# Tuning a minibinder against a plasmid stabilization protein

The target is a bacterial plasmid stabilization protein.

Target sequence: MSKYKIFETNRFLDDLEDVGSNLRKKIYNKIQNYAYPQLKINPYYGQNIKKLINYDPPTWRYRIGDYRLFYEIEQKENIIYIIAIEIRHKAY

Starting binder: SAGERAFLYALIRFGDPENKEEGEAVRKAVRKAFGVSSISEIDPEKDEKRIEEVVKEEVEKWRKSQ

Predicted starting complex, target first:
């Protein structure tokens, strides 16, 4: 049974628009079909989930394909705020 | 805080927030550039572009030093 609700912030939506229309649709479908169902059950632990070190408020990342979804958790109301998505190859 | 959020967004765009050493180095440089003891003291409504510029420059500098 899902315990959490997803809230997509304006910054996240802006990140999606920067990706281009064809890729944007593919990314969002993956997020809705794979990331969100998992996060709604347990956003703290699981495959592809990592807590970022030394961030306030506490911030997590969900890895999906070549993308990273960043989110914060509002525990009082069980809301997951999706704050950004990024596609990057940074570690060379 | 709004300052911490702007810093995180800049690091997501130009750096790697999963790299704690990079993040700490860049955070230290940003505090120095703005003359603050905490990034939460920065008002992103007035300074978001400058936060991004400093973060981008410091990530590039840090990676070259590695």
């Amino acid at each position: 049974m899902s315990k959490y609700k997803i809230f997509e912030t304006n910054r996240f939506l802006d990140d999606l628009e920067d990706v281009g229309s064809n890729l944007r649709k593919k990314i969002y479908n993956k997020i809705q079909n794979y990331a969100y169902p998992q996060l709604k059950i347990n956003p703290y632990y699981g495959q592809n989930i990592k807590k970022l070190i030394n961030y306030d408020p506490p911030t997590w990342r969900y890895r999906i394909g070549d993308y990273r979804l960043f989110y914060e958790i509002e525990q009082k109301e069980n809301i997951i705020y999706i704050i950004a998505i990024e596609i990057r190859h940074k570690a060379y | 805080s709004a300052g911490e959020r702007a810093f995180l967004y800049a690091l997501i765009r130009f750096g790697d927030p999963e790299n704690k050493e990079e993040g700490e180095a860049v955070r230290k440089a940003v505090r120095k550039a703005f003359g603050v003891s905490s990034i939460s003291e920065i008002d992103p409504e007035k300074d978001e572009k400058r936060i991004e510029e400093v973060v981008k420059e410091e990530v590039e500098k840090w990676r070259k030093s590695q």

Every structure and binding outcome here is a computed prediction, and nothing has been measured.

## L11→M

Problem: In the binder's first helix, L11 rests against target Y55. Is L11→M one to keep, cut or shrug at?

Solution: Keep; predicted binding improves, and this variant becomes the parent, the design that further substitutions build on. M11 only grazes Y55, while binder P17 gains contact with it, perhaps because flexible methionine makes room.

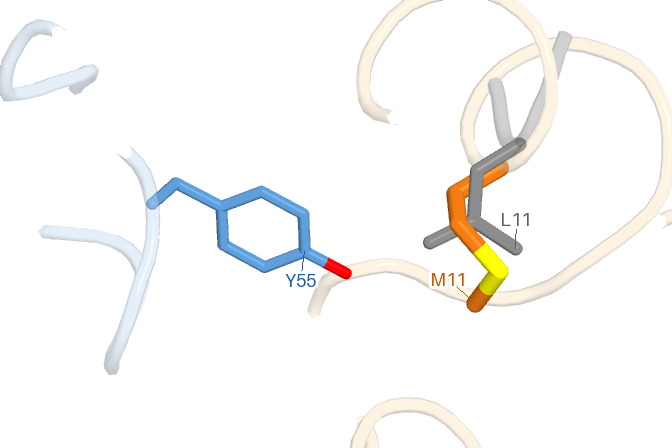
L11→M beside target Y55, with the old side chain gray, the new one orange and target residues blue. These views use one predicted model apiece and draw its polar contacts as dashes; the text goes by what most predictions agree on, which may be fewer bonds.

## P17→N

Problem: Binder loop residue P17 nestles against target L52, Y55 and F70. What does P17→N do to binding?

Solution: It greatly weakens predicted binding. N17 touches the same residues, but binder D16 loses its salt bridge to target R68. Proline's rigid ring probably helps shape the loop.

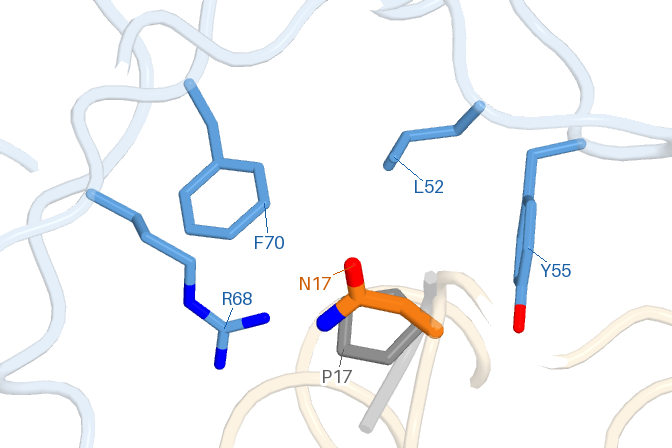
P17→N among target L52, Y55, R68 and F70.

## E18→W

Problem: In the same loop, E18 forms salt bridges with target K50, R61 and R68. Should we expect E18→W to boost binding?

Solution: No, expect a steep decline. The binder cannot be placed reliably, probably because bulky, neutral tryptophan cannot balance that positive cluster.

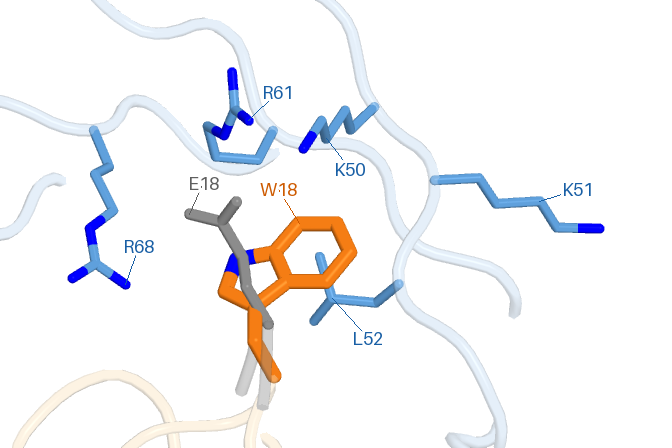
E18→W beside target K50, R61 and R68.

## F7→Y + E18→K

Problem: Binder F7, in the first helix, touches target Y55, while binder E18 pairs with the positive cluster. Could F7→Y + E18→K give a tighter hold?

Solution: No, the predicted hold is far looser, with no dependable pose. Lysine likely repels the cluster, though the two substitutions' effects cannot be separated.

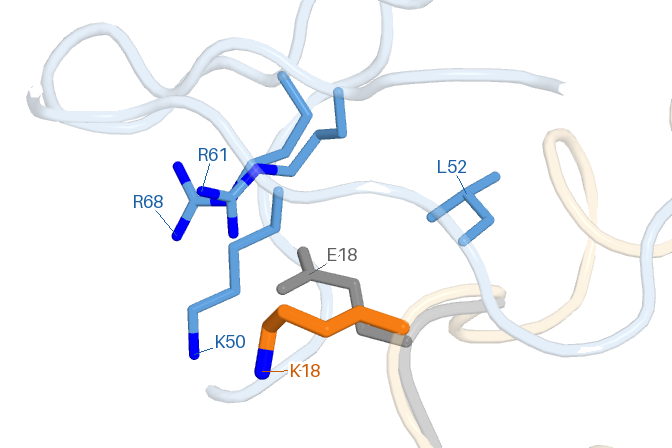
E18→K beside target K50, R61 and R68.

## K20→P + R31→M

Problem: In the binder's second helix, K20 lies against target I53, and R31 has no lasting target contact. How does K20→P + R31→M change affinity?

Solution: It raises predicted affinity, giving a new parent. P20 still meets I53, and M31 stays unengaged. Binder E4 gains contact with target D56, while binder E24 loses its hydrogen bond to target N54. Proline may steady the helix's start, but this pair cannot assign credit.

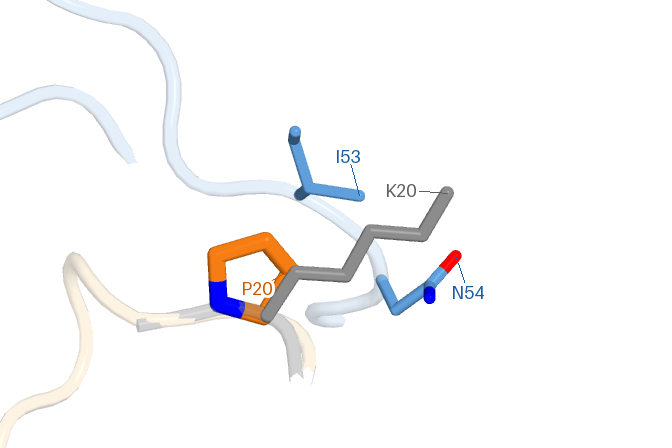
K20→P beside target I53 and N54.

## M11→Y + G23→V

Problem: Binder M11 and second-helix G23 both brush target Y55. What is the call on M11→Y + G23→V: keep, cut or indifferent?

Solution: Cut; predicted binding worsens sharply. Y11 only skims Y55, V23 presses against it, and the binder shifts, its F7 and P17 losing their packing on that ring. The added bulk may crowd Y55.

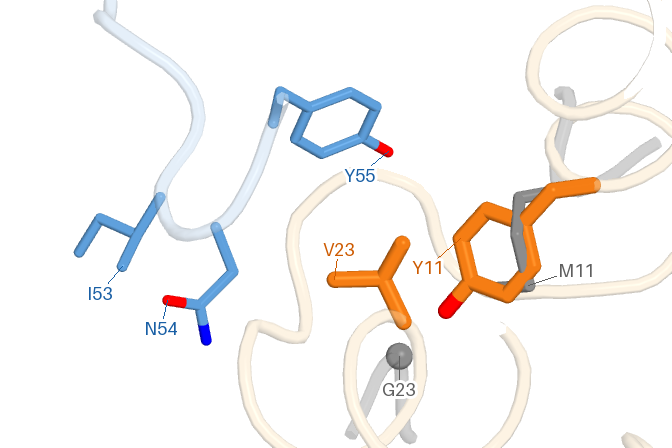
M11→Y + G23→V near target I53, N54 and Y55.

## L8→N

Problem: L8, in the binder's first helix, leans on target Y55 and T59. What does L8→N do to binding?

Solution: Nothing notable; predicted binding holds steady, and the parent stays. N8 touches Y55 and hydrogen-bonds to the backbone of target D56. Lost packing, including that of binder F7 and P17 against Y55, may offset the gain.

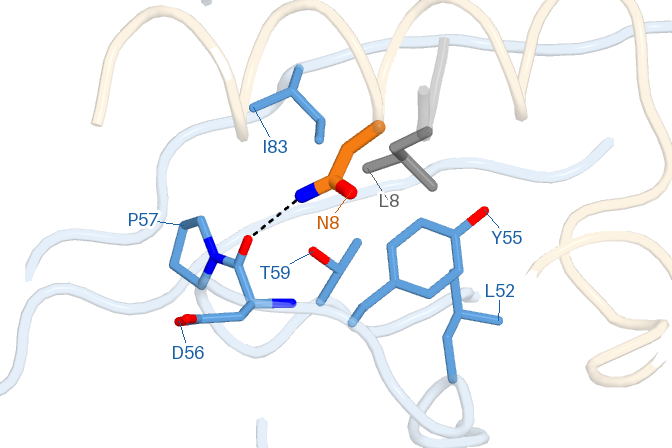
L8→N near target Y55, D56, P57 and T59.

## E4→L + P17→R

Problem: The binder's first-helix E4 touches target D56, and its P17 meets target Y55 and F70. Should we expect a boost from E4→L + P17→R?

Solution: No, expect a large drop, with no trustworthy pose. Arginine may both loosen the loop and repel nearby target arginines. The share due to L4 is unknown.

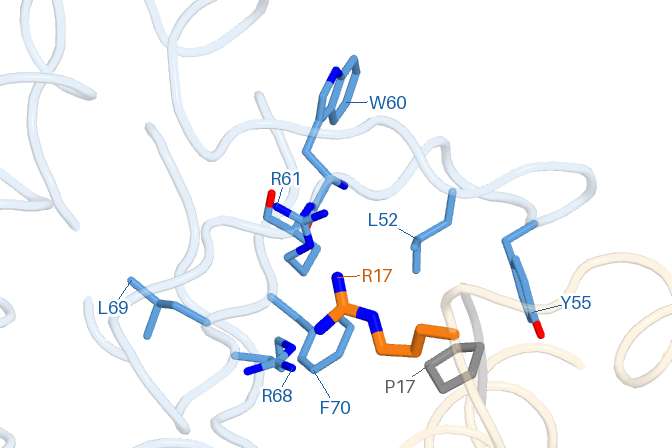
P17→R overlaid on the parent's pose, near target Y55, R61, R68 and F70.

## Y9→W + G23→M

Problem: The binder's first-helix Y9 touches target R11 and A84 and hydrogen-bonds to the backbone of target I83. Binder G23 grazes target Y55. Could Y9→W + G23→M tighten the hold?

Solution: No, the modelled hold loosens. W9 retains only R11, while M23 settles against target N54 and Y55. Losing tyrosine's hydroxyl or crowding position 23 could be responsible.

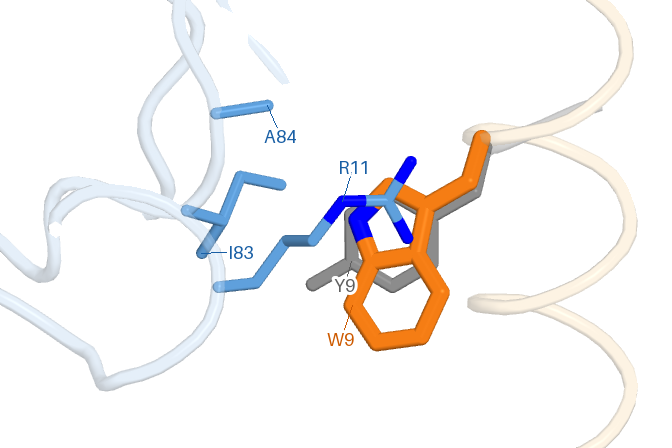
Y9→W beside target R11, I83 and A84.

## I12→M + R27→G

Problem: The binder's first-helix I12 sits against target F70 and E86, and its second-helix R27 hydrogen-bonds to the backbone of target N54. How does I12→M + R27→G change affinity?

Solution: It lowers predicted affinity substantially. M12 meets target F70 and A84, while G27 loses the hydrogen bond. Glycine may also destabilize the helix, or methionine may fit less snugly.

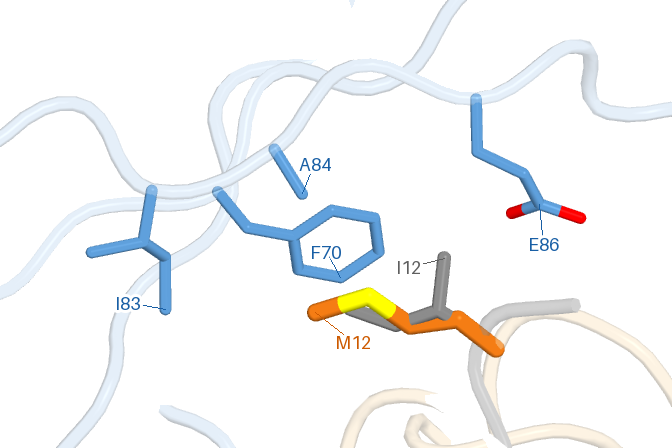
I12→M among target F70, I83, A84 and E86.

## L8→D + E18→I

Problem: Binder L8 contacts target Y55 and T59, and binder E18 bridges target K50, R61 and R68. Is L8→D + E18→I a keep, a cut or a draw?

Solution: Cut; predicted binding is far worse, and no convincing pose emerges. Isoleucine cannot form salt bridges, a likely cause, although D8 may contribute.

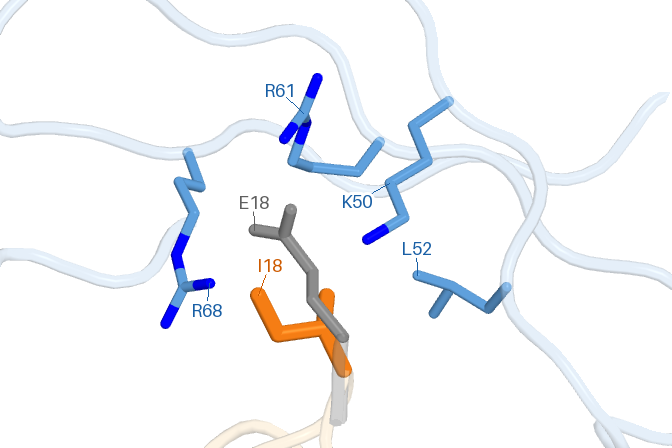
E18→I beside target K50, R61 and R68.

## I12→G + E18→Y

Problem: Binder I12 touches target F70 and E86, while binder E18 engages the positive cluster. What does I12→G + E18→Y do to binding?

Solution: It severely weakens predicted binding, leaving the binder's placement uncertain. The pair plausibly removes hydrophobic packing and charge pairing at once.

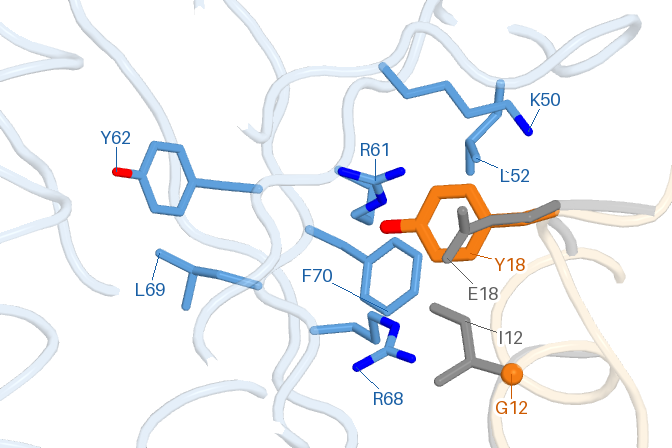
I12→G + E18→Y overlaid on the parent's pose, near target K50, R61, R68 and F70.

## L8→N + R13→K

Problem: In the binder's first helix, L8 touches target Y55 and T59, and R13 has no consistent target partner. Should we expect L8→N + R13→K to boost binding?

Solution: Yes, a boost is predicted, and this becomes the parent. N8 again bonds to the backbone of target D56, while K13 lightly touches target D15 and E86. Since L8→N alone is neutral, K13 appears to tip the balance, perhaps by placing its charge better near those acids.

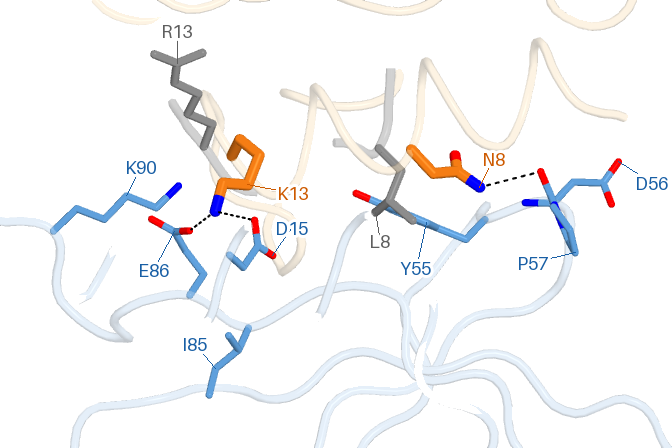
L8→N + R13→K near target D15, Y55, D56 and E86.

## N8→A + K13→R

Problem: Binder N8 touches target Y55 and bonds to the D56 backbone, while binder K13 skims target D15 and E86. Could N8→A + K13→R give a firmer hold?

Solution: No, the predicted hold is looser. A8 keeps Y55 but loses the hydrogen bond, and R13 has no stable contact with the acids. Either loss could matter.

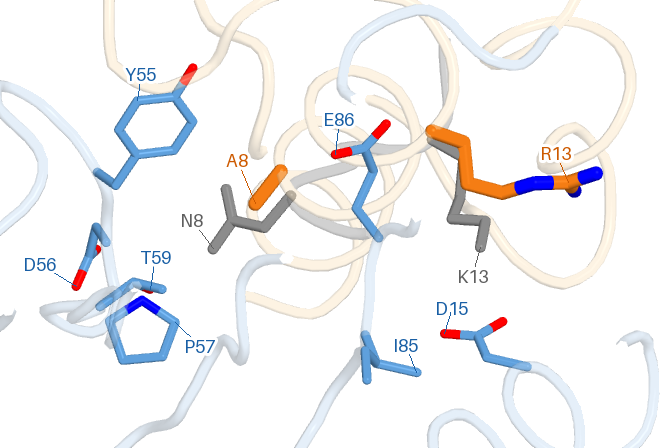
N8→A + K13→R near target D15, Y55, D56 and E86.

## K13→Y

Problem: Binder K13 sits just within reach of target D15 and E86. How does K13→Y change affinity?

Solution: It lowers predicted affinity, even though Y13 rests against D15 and hydrogen-bonds to it. A suitably placed positive charge may be worth more here than closer contact.

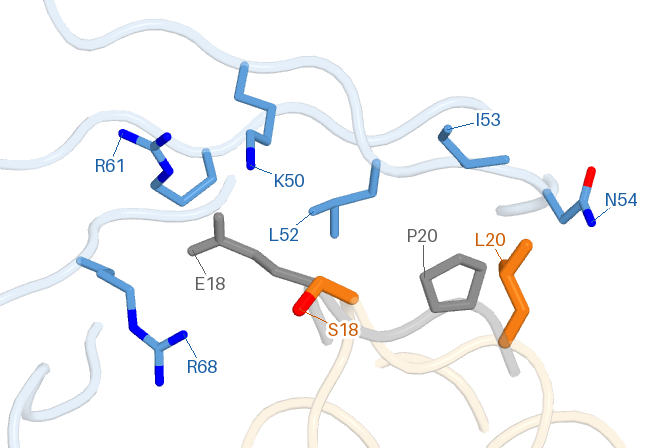
K13→Y near target R11, D15 and E86.

## E18→S + P20→L

Problem: Binder E18 pairs with target K50, R61 and R68, and binder P20 touches target I53. Keep, cut or indifferent on E18→S + P20→L?

Solution: Cut; predicted binding worsens. L20 still reaches I53, but S18 holds no target contact, so the missing salt bridges are a likely cause. This variant comes just before K13→Y in the run, and both start from the same parent.

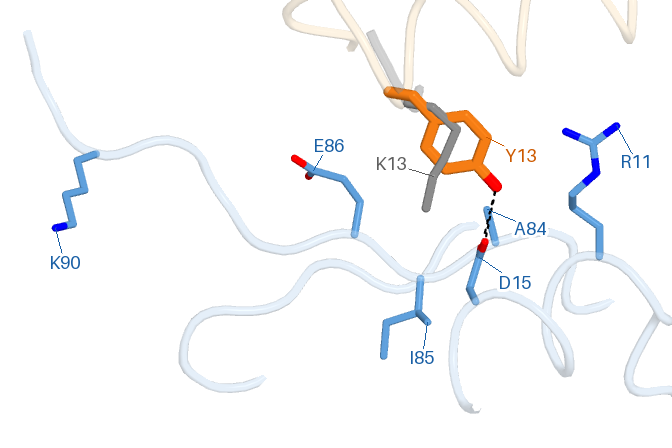
E18→S + P20→L near target K50, I53, R61 and R68.

## P20→K

Problem: Binder P20 rests on target I53. What does the reversal P20→K do to binding?

Solution: It weakens predicted binding, although K20 still touches I53 and binder E24 and R27 gain hydrogen bonds to target N54. The contacts do not explain the decline. Proline itself helps, possibly by restraining the backbone.

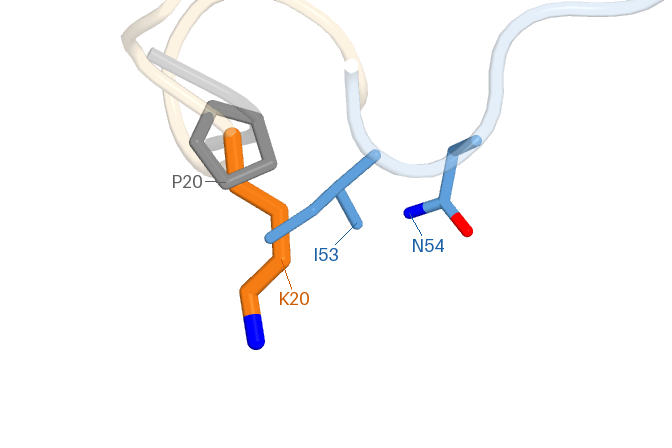
P20→K beside target I53 and N54.

## N8→E + R27→K

Problem: Binder N8 meets target Y55 and the D56 backbone, while binder R27 now only brushes target N54. Should we expect N8→E + R27→K to boost binding?

Solution: No, expect a sharp decline. K27 still brushes N54, and E8 keeps Y55 but loses the hydrogen bond. Repulsion from D56 is plausible, though neither substitution is tested alone.

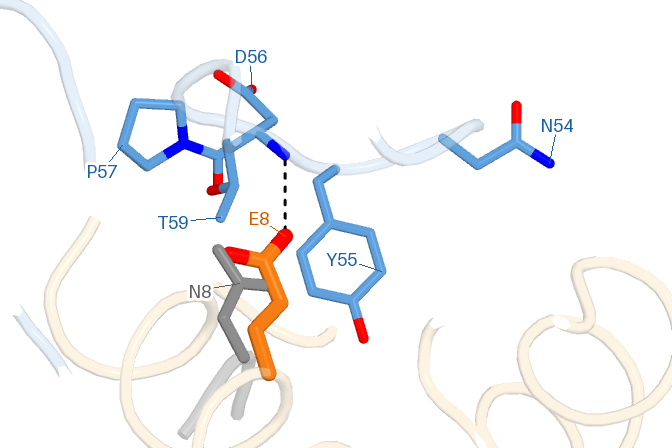
N8→E near target Y55, D56, P57 and T59.

## The final design and what this target wants

The best design carries L8→N + L11→M + R13→K + K20→P + R31→M and is predicted to bind far better than the start.

Final binder: SAGERAFNYAMIKFGDPENPEEGEAVRKAVMKAFGVSSISEIDPEKDEKRIEEVVKEEVEKWRKSQ

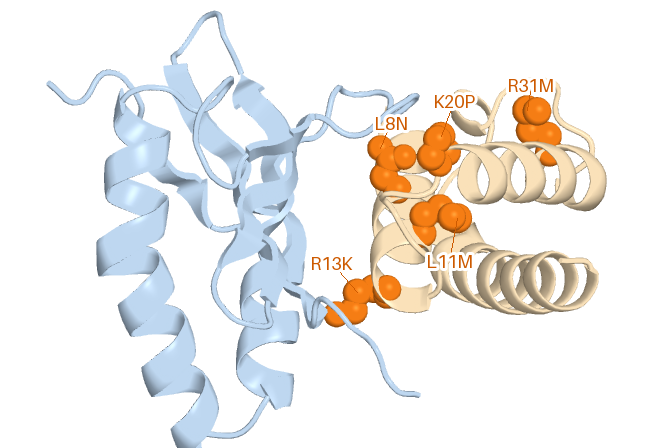
The final complex, with the target pale blue, the binder pale orange and substituted side chains as orange spheres.

The predictions favor an acidic, constrained binder loop. E18 pairs with target K50, R61 and R68, binder D16 also pairs with R68, and binder P17 sits against target R68 and F70. Just beyond the loop, proline is preferred at position 20, against target I53.

Along the binder's first helix, the favored design sets hydrophobic I12 against target F70 and A84, aromatic Y9 against target R11, D15 and A84, and polar N8 at the backbone of target D56. Complementary charges surround these contacts: binder R5 pairs with target E72, binder E48 pairs with target R11, and binder K13 lies near target D15 and E86.

The predictions argue against replacing binder E18 or either of those prolines. More tentatively, because the evidence comes from paired substitutions, they disfavor acids at binder position 8, bulk at 23, and glycine at 12 or 27.